Target, a DUF806 family protein: MIDVQEDLFDRLYFFAQDELGFDTYDSLPRDGTKYPFVEIAETDLVSADLKNAYSGAITQTINVWGDQDMRFLIGKMMNQLCVNRINSDHYTFNLKNIQKRILLDSSVPNTRLFHGILTLEFNYTKGRI

Starting binder, an 82-residue minibinder: MASEEEFRRRMIEHFKRKVDRHLDLDEEKRAAAAELIEETYNATGRVRALARFFRAVAEVADLPREEFRAAVRRIRAEIIAQ

Predicted structure:
């Protein structure tokens, strides 16, 4: 049985890369990687329903990175990443809450990076397969 | 979302294209990476394993062919053991 955290990661990675066409990673890529790109970051199990072992809540953090010219672009990318429903053979995920934040990193002289932080909370139910 | 078989096919193909687009590998290295991508997914069933494989291969892309082949086999073995 696939772990719900691993299934969510895999399906969001696929959605970002195959459906949306974004350059997508499981962790920060090496220096010199071209912007923009997406990082499917931490997956946190928020709760499992003790009365129904087949359901619960889970949160996925997704980072979107851009250079100084890309503020509007990464905002649009974050909106596209807000998928309402994901189905797999193992689980159904329904989006329940979205938190978005865009931070500016100016630590490198003459270079500004935008860091979009998207937090998606899903309710999940275990599939019948 | 696609069936599990279509999902598998698309993810393997996608990572093969990702290697082609992002890593400067000669034909022999590219073929070796492509084979190991398929083997890694078949052994693990996990997209995360492919993503980790890609990042690790990127770190060794510039090695001579013989060293590259040894490194990527070690990387695959390490990922599958996890």
């Amino acid at each position: 049985m696939i772990d719900v955290q691993e299934d969510l990661f895999d399906r969001l990675y696929f959605f970002a890369q195959d459906e949306l066409g974004f350059d997508t990673y499981d962790s920060l890529p090496r220096d010199g990687t071209k912007y923009p790109f997406v990082e499917i970051a931490e997956t946190d199990l928020v709760s499992a329903d003790l009365k129904n072992a087949y359901s619960g809540a889970i949160t996925q953090t997704i980072n979107v990175w851009g250079d100084q010219d890309m503020r509007f672009l990464i905002g649009k990318m974050m909106n596209q990443l807000c998928v309402n429903r994901i189905n797999s053979d193992h689980y159904t995920f329904n989006l329940k809450n979205i938190q978005k934040r865009i931070l500016l990193d100016s630590s490198v002289p003459n270079t500004r990076l935008f860091h979009g932080i998207l937090t998606l909370e899903f309710n999940y139910t275990k599939g019948r397969i | 979302m696609a069936s599990e078989e279509e999902f598998r096919r698309r993810m393997i193909e996608h990572f093969k294209r990702k290697v082609d687009r992002h890593l400067d590998l000669d034909e022999e290295k590219r073929a070796a990476a492509a084979e190991l991508i398929e083997e890694t997914y078949n052994a693990t069933g996990r997209v995360r394993a492919l993503a980790r494989f890609f990042r690790a291969v990127a770190e060794v892309a510039d090695l001579p062919r013989e060293e590259f082949r040894a490194a990527v086999r070690r990387i695959r073995a390490e990922i599958i053991a996890q």

The site on the target combines a helix, where aromatic Phe9, Tyr13 and Phe14 lie among Glu6, Asp10, Arg11, Gln17 and Asp18, with a loop carrying Asp23, Thr24, Tyr25 and Asp26. The binder meets this largely acidic surface with helix 1, helix 3 and the loop leading into helix 3. All structures and effects on binding here are computed predictions, not laboratory measurements.

Each mutant is made from, and compared with, the parent, meaning the best design so far. Changes are always in the binder.

Problem: Identify the impact of Phe15 to Leu, in helix 1, on predicted binding strength.

Solution: Predicted binding strength decreases. Phe15 rests against the target's Tyr13, whereas leucine only grazes it. Both side chains are hydrophobic, so the reach and flat face of the ring probably make the difference. The starting design remains the parent.

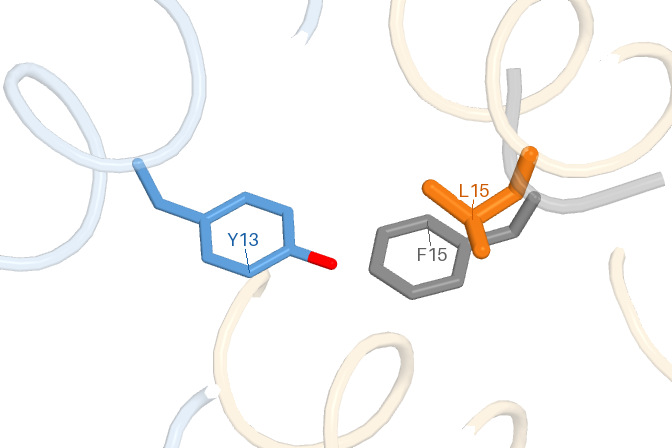
Phe15 to Leu beside target Tyr13, with the old side chain in gray, the new in orange and the target residue in blue. Dashes in these pictures mark polar contacts in a single prediction; only those that persist from model to model count as bonds in the text.

Problem: Should we expect Arg46 to Tyr in the loop, with Arg48 to Phe and Ala58 to Tyr in helix 3, to leave binding intact or alter it?

Solution: Expect it to alter, much for the worse. In the parent, Arg46 forms salt bridges with target Glu6 and Asp10, Arg48 pairs with the same glutamate, and the backbone of Ala58 hydrogen-bonds to target Arg30. The mutant cannot be placed reliably on the target and is dropped. Removing positive charges opposite an acidic patch is a plausible cause, though no single change can be blamed.

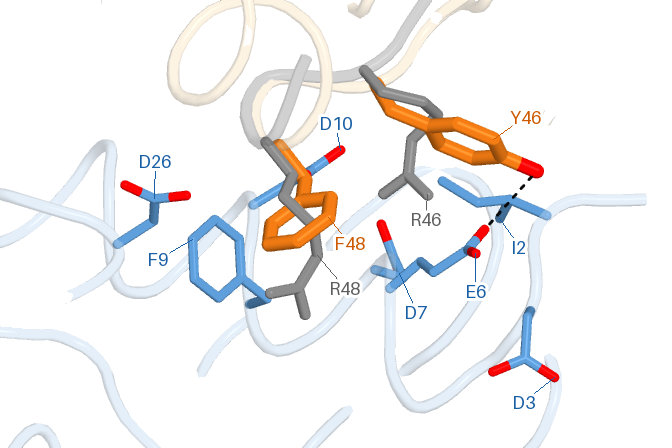
Arg46 to Tyr and Arg48 to Phe, with target residues including Glu6, Phe9 and Asp10.

Problem: Evaluate how Ala32 to Val, in helix 2, affects the binder compared with the parent.

Solution: It probably matches the parent. Neither alanine nor the bulkier valine keeps any lasting contact with the target, so the interface has little to gain or lose. Ala32 stays.

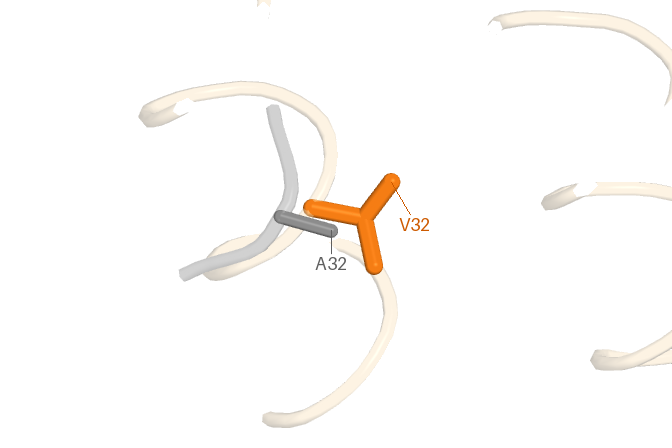
Ala32 to Val, with no target residue near enough to draw.

Problem: Does Val47 to Arg, in helix 3, improve binding to the target?

Solution: No, it makes predicted binding far worse. Val47 nestles against target Asp10 and Tyr13, and its backbone hydrogen-bonds to that aspartate. An arginine might seem a natural partner for the acid, yet the mutant has no dependable bound arrangement. The likely reason is that a long, charged side chain cannot fit where a compact hydrophobic one sits. Val47 is kept.

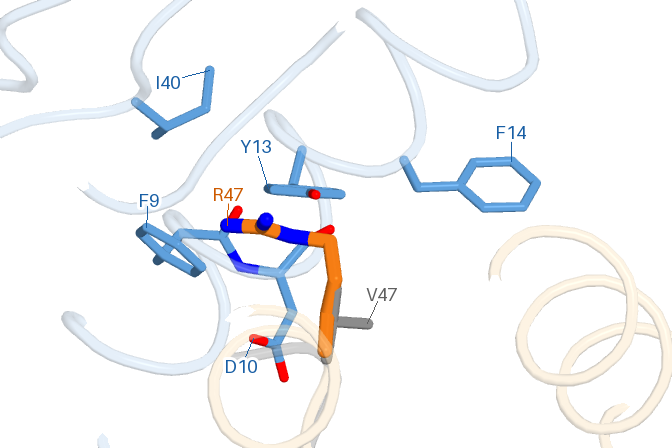
Val47 to Arg, laid onto the parent's pose, with target residues including Phe9, Asp10 and Tyr13.

Problem: The claim is that the Arg55 to Ala mutant, changed in helix 3, and the parent bind about equally. True or false?

Solution: True, as modelled. Arg55 lies against target Asp26 and Ser27 and forms a salt bridge with the aspartate. Alanine gives all of this up, while nearby contacts with target Tyr13 rearrange. That salt bridge apparently adds little, perhaps because water serves both charges nearly as well. The parent is unchanged.

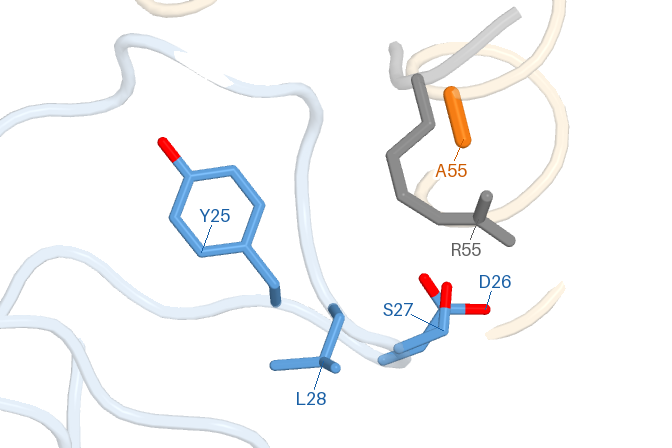
Arg55 to Ala beside target Tyr25, Asp26, Ser27 and Leu28.

Problem: In what direction, if any, would Met1 to His at the N-terminus, Phe7 to Tyr in helix 1 and Ala51 to Gln in helix 3 move binding?

Solution: Upward, by prediction, and this mutant becomes the parent. His1 gives up methionine's packing against target Phe14 and Asn87, and Tyr7 leans on target Arg11 and Phe14 just as phenylalanine does. Where Ala51 simply touches target Tyr13 and Asp26, Gln51 hydrogen-bonds to the target's Tyr13 and Thr24 backbone and lies along its Tyr25 and Asp26. An amide reaching these polar groups is an attractive explanation, but none of the three changes is tested alone.

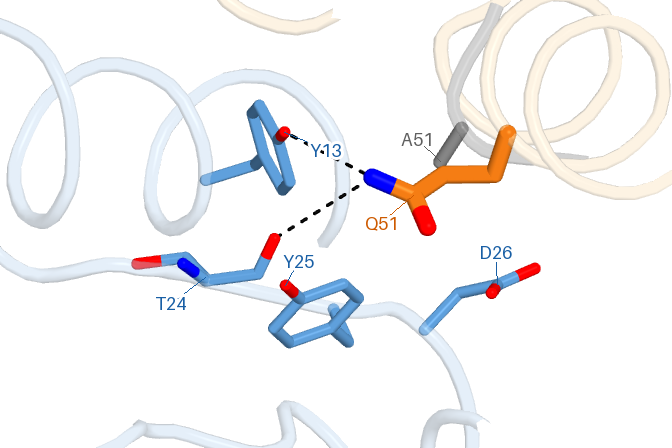
Ala51 to Gln among target Tyr13, Thr24, Tyr25 and Asp26.

Problem: Identify the combined impact of Glu4 to Asn in helix 1, Arg46 to Tyr and Arg55 to His on predicted binding strength.

Solution: Predicted strength falls sharply, so the parent stands. Glu4, Arg46 and Arg55 lose their salt bridges to target Arg11, Asp10 and Asp26, respectively. In exchange, Asn4 hydrogen-bonds to target Asp89, Tyr46 rests on target Ile2 and Glu6, and His55 hydrogen-bonds to target Asp26 and Ser27. These contacts seem a poor substitute for the charge pairs, although each change's share is unknown.

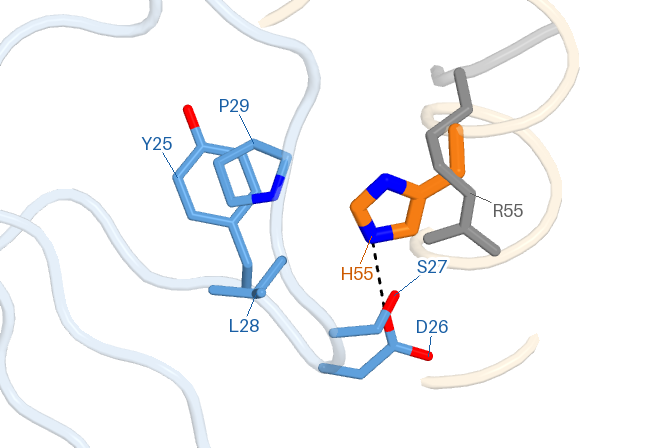
Arg55 to His, with target residues including Tyr25, Asp26, Ser27 and Pro29.

Problem: Should we expect Phe15 to Ser to leave binding intact or shift it?

Solution: Expect a shift for the worse. Small, polar serine loses the ring's contact with target Tyr13, and the binder's Gln51 also lets go of target Thr24 and Tyr25. Together with the leucine result, this suggests that position 15 needs enough bulk to reach the tyrosine. Phe15 stays.

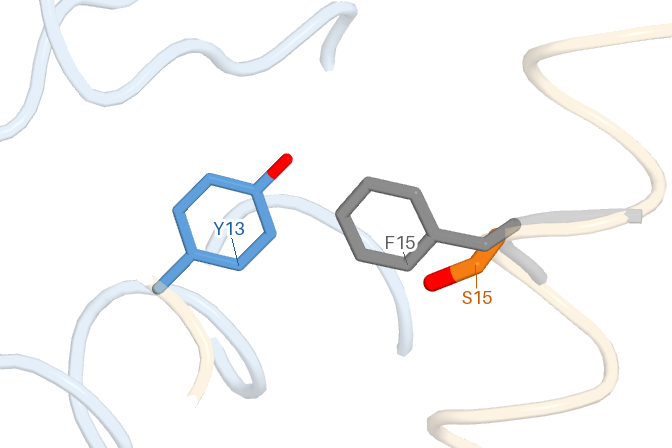
Phe15 to Ser beside target Tyr13.

Problem: Evaluate His14 to Gln in helix 1, with Phe54 to Trp and Arg55 to Trp in helix 3, against the parent.

Solution: The mutant probably underperforms by a wide margin and is set aside. In the parent, His14 touches target Gln17, Phe54 brushes target Tyr25, and Arg55 engages target Asp26 and Ser27. No trustworthy complex emerges for the mutant. Adjacent tryptophans may crowd the target's loop, but there are no reliable new contacts to confirm that.

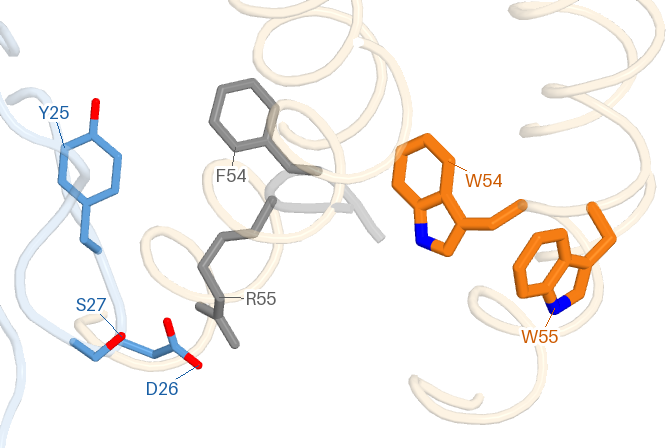
Arg55 to Trp and Phe54 to Trp, laid onto the parent's pose, beside target Tyr25, Asp26 and Ser27.

Problem: Does Lys18 to Gln, in helix 1, improve binding?

Solution: No, computed binding is much weaker. Lys18 forms a salt bridge with target Asp23, donates a hydrogen bond to the backbone of target Thr24 and lies against target Tyr25. Glutamine, shorter and uncharged, hardly reaches the aspartate. Lysine appears to anchor this loop and is retained.

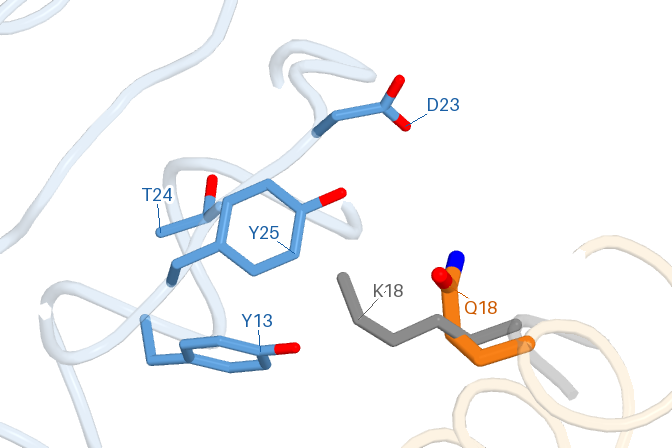
Lys18 to Gln with target Tyr13, Asp23, Thr24 and Tyr25.

Problem: The claim is that the Arg46 to Lys mutant and the parent bind about equally. True or false?

Solution: False; the mutant is predicted to bind worse. Arg46 touches target Ile2 and pairs with target Asp10, while lysine merely rests against target Glu6. The charge is the same, so arginine's longer reach and broad guanidinium group probably matter. Arg46 stays.

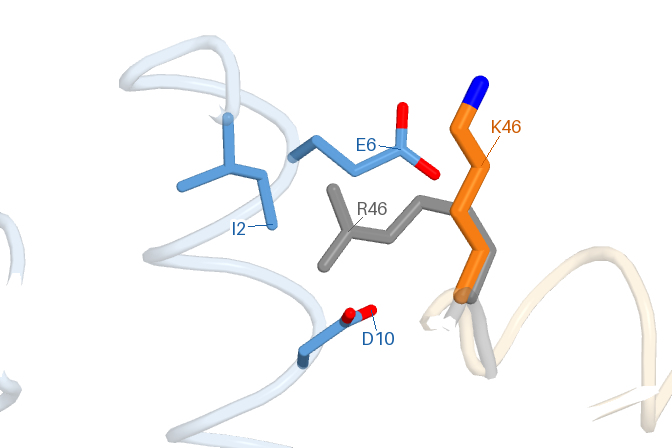
Arg46 to Lys near target Ile2, Glu6 and Asp10.

Problem: In what direction, if any, would Ala32 to Asp move binding?

Solution: In neither direction; predicted binding stays put. Like alanine and valine, aspartate at this helix 2 position has no persistent partner on the target. Its negative charge is presumably too far from the acidic site to matter. The change is not carried forward.

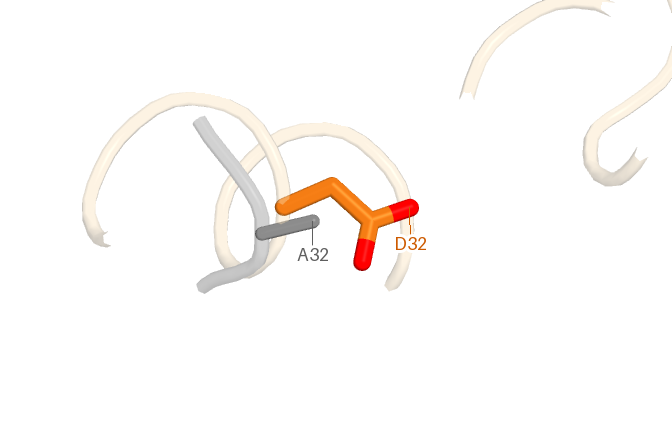
Ala32 to Asp, with no target residue close enough to show.

Problem: Identify the impact of Lys18 to Ile on modelled binding strength.

Solution: Modelled strength drops steeply. Lysine's contacts with target Asp23, Thor24 and Tyr25 vanish, and isoleucine only skims target Tyr13. Neither a polar nor a hydrophobic replacement has served here, which points to a need for a long chain with a positive tip. The parent keeps Lys18.

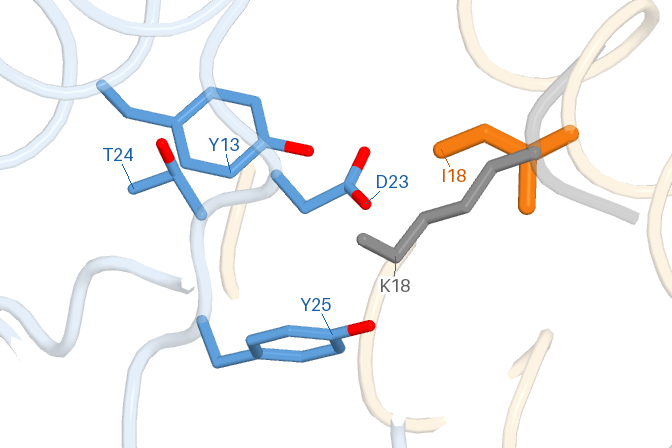
Lys18 to Ile with target Tyr13, Asp23, Thr24 and Tyr25.

Problem: Should we expect His1 to Tyr, His14 to Asn and Ala58 to Glu to leave binding intact or alter it?

Solution: Expect them to leave it intact. Tyr1 loses histidine's faint contact with the target. Asn14 still touches target Gln17 and adds hydrogen bonds to it and to target Asp18, while Glu58 turns a glancing contact with target Arg30 into a salt bridge. The contacts do not explain why these additions bring no net gain. The parent stands.

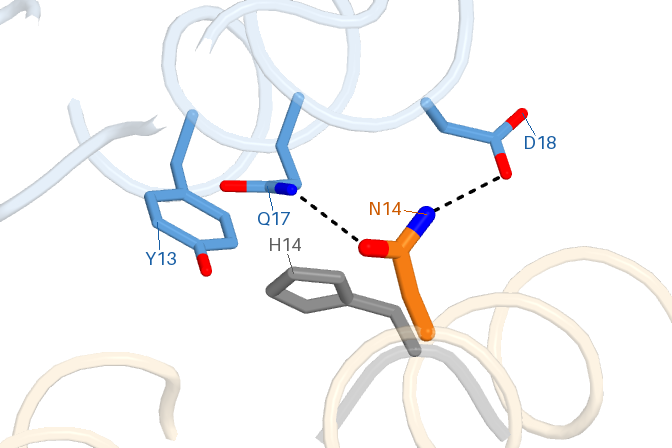
His14 to Asn beside target Tyr13, Gln17 and Asp18.

Problem: Evaluate how Arg48 to Ala affects the binder compared with the parent.

Solution: It probably falls far short of the parent. Arg48 pairs with target Glu6 and lies against target Phe9, and with alanine there the binder finds no convincing position on the target. A methyl group offers neither the charge nor the long packing surface, and either loss could be responsible. Arg48 is kept.

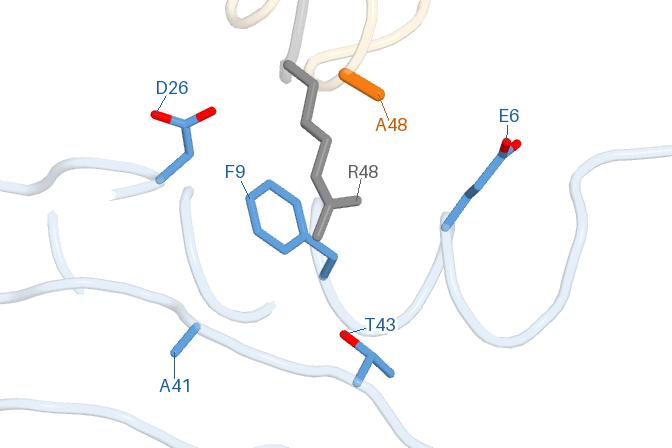
Arg48 to Ala, with target residues including Glu6, Phe9 and Asp26.

Problem: Does His14 to Ser improve binding to the target?

Solution: Yes, predicted binding improves, and this mutant becomes the parent. Where His14 only leans on target Gln17, serine hydrogen-bonds to it and touches target Asp18. Its neighbours gain too: binder Arg10 packs against that aspartate, binder Arg17 forms a salt bridge with it, and binder Lys18 hydrogen-bonds to target Gln17, although binder Met11 loses touch with target Tyr13. The smaller side chain may let helix 1 settle closer. Hydrogen bonding alone may not suffice, since Asn14 also offers it in a triple mutant that only matches its parent.

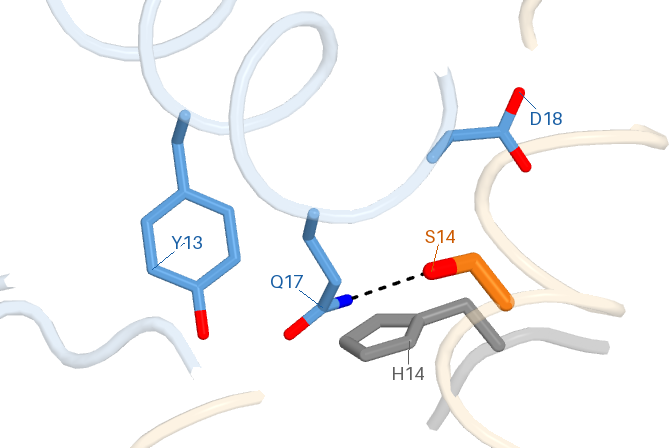
His14 to Ser beside target Tyr13, Gln17 and Asp18.

The best design overall carries Met1 to His, Phe7 to Tyr, His14 to Ser and Ala51 to Gln. It is predicted to bind far better than the starting design, and its interface is modelled with confidence.

Final binder: HASEEEYRRRMIESFKRKVDRHLDLDEEKRAAAAELIEETYNATGRVRALQRFFRAVAEVADLPREEFRAAVRRIRAEIIAQ

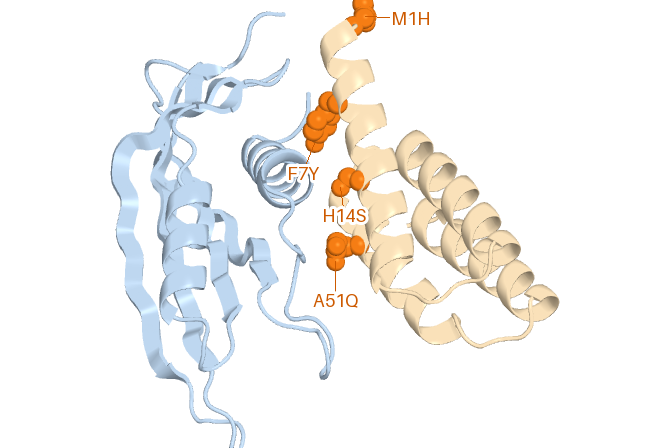
The whole final complex, with the target in pale blue, the binder in pale orange and the side chains that differ from the start as orange spheres.

What does this target want from a binder? The predictions favor well-placed positive side chains facing its acids: Lys18 for target Asp23 and the adjoining backbone, Arg48 for target Glu6 and neighbouring Phe9, and arginine rather than lysine at position 46 for target Asp10. Around target Tyr13 they favor hydrophobic packing from an aromatic Phe15 and a compact Val47, and opposite target Gln17 a small, polar Ser14. Gln51, reaching target Tyr13 and the loop, and Tyr7, against target Arg11 and Phe14, are favored as part of a set with His1.

The predictions argue against removing the charge at binder positions 18 or 48, shrinking position 15, or putting arginine at 47. Mutants that bring several new aromatic rings to helix 3 and its preceding loop also fare badly, though the individual causes are unresolved. Binder position 32 tolerates both replacements tried, and Arg55 can give way to alanine in the starting design, so a salt bridge in a model does not by itself show that a residue carries the interface.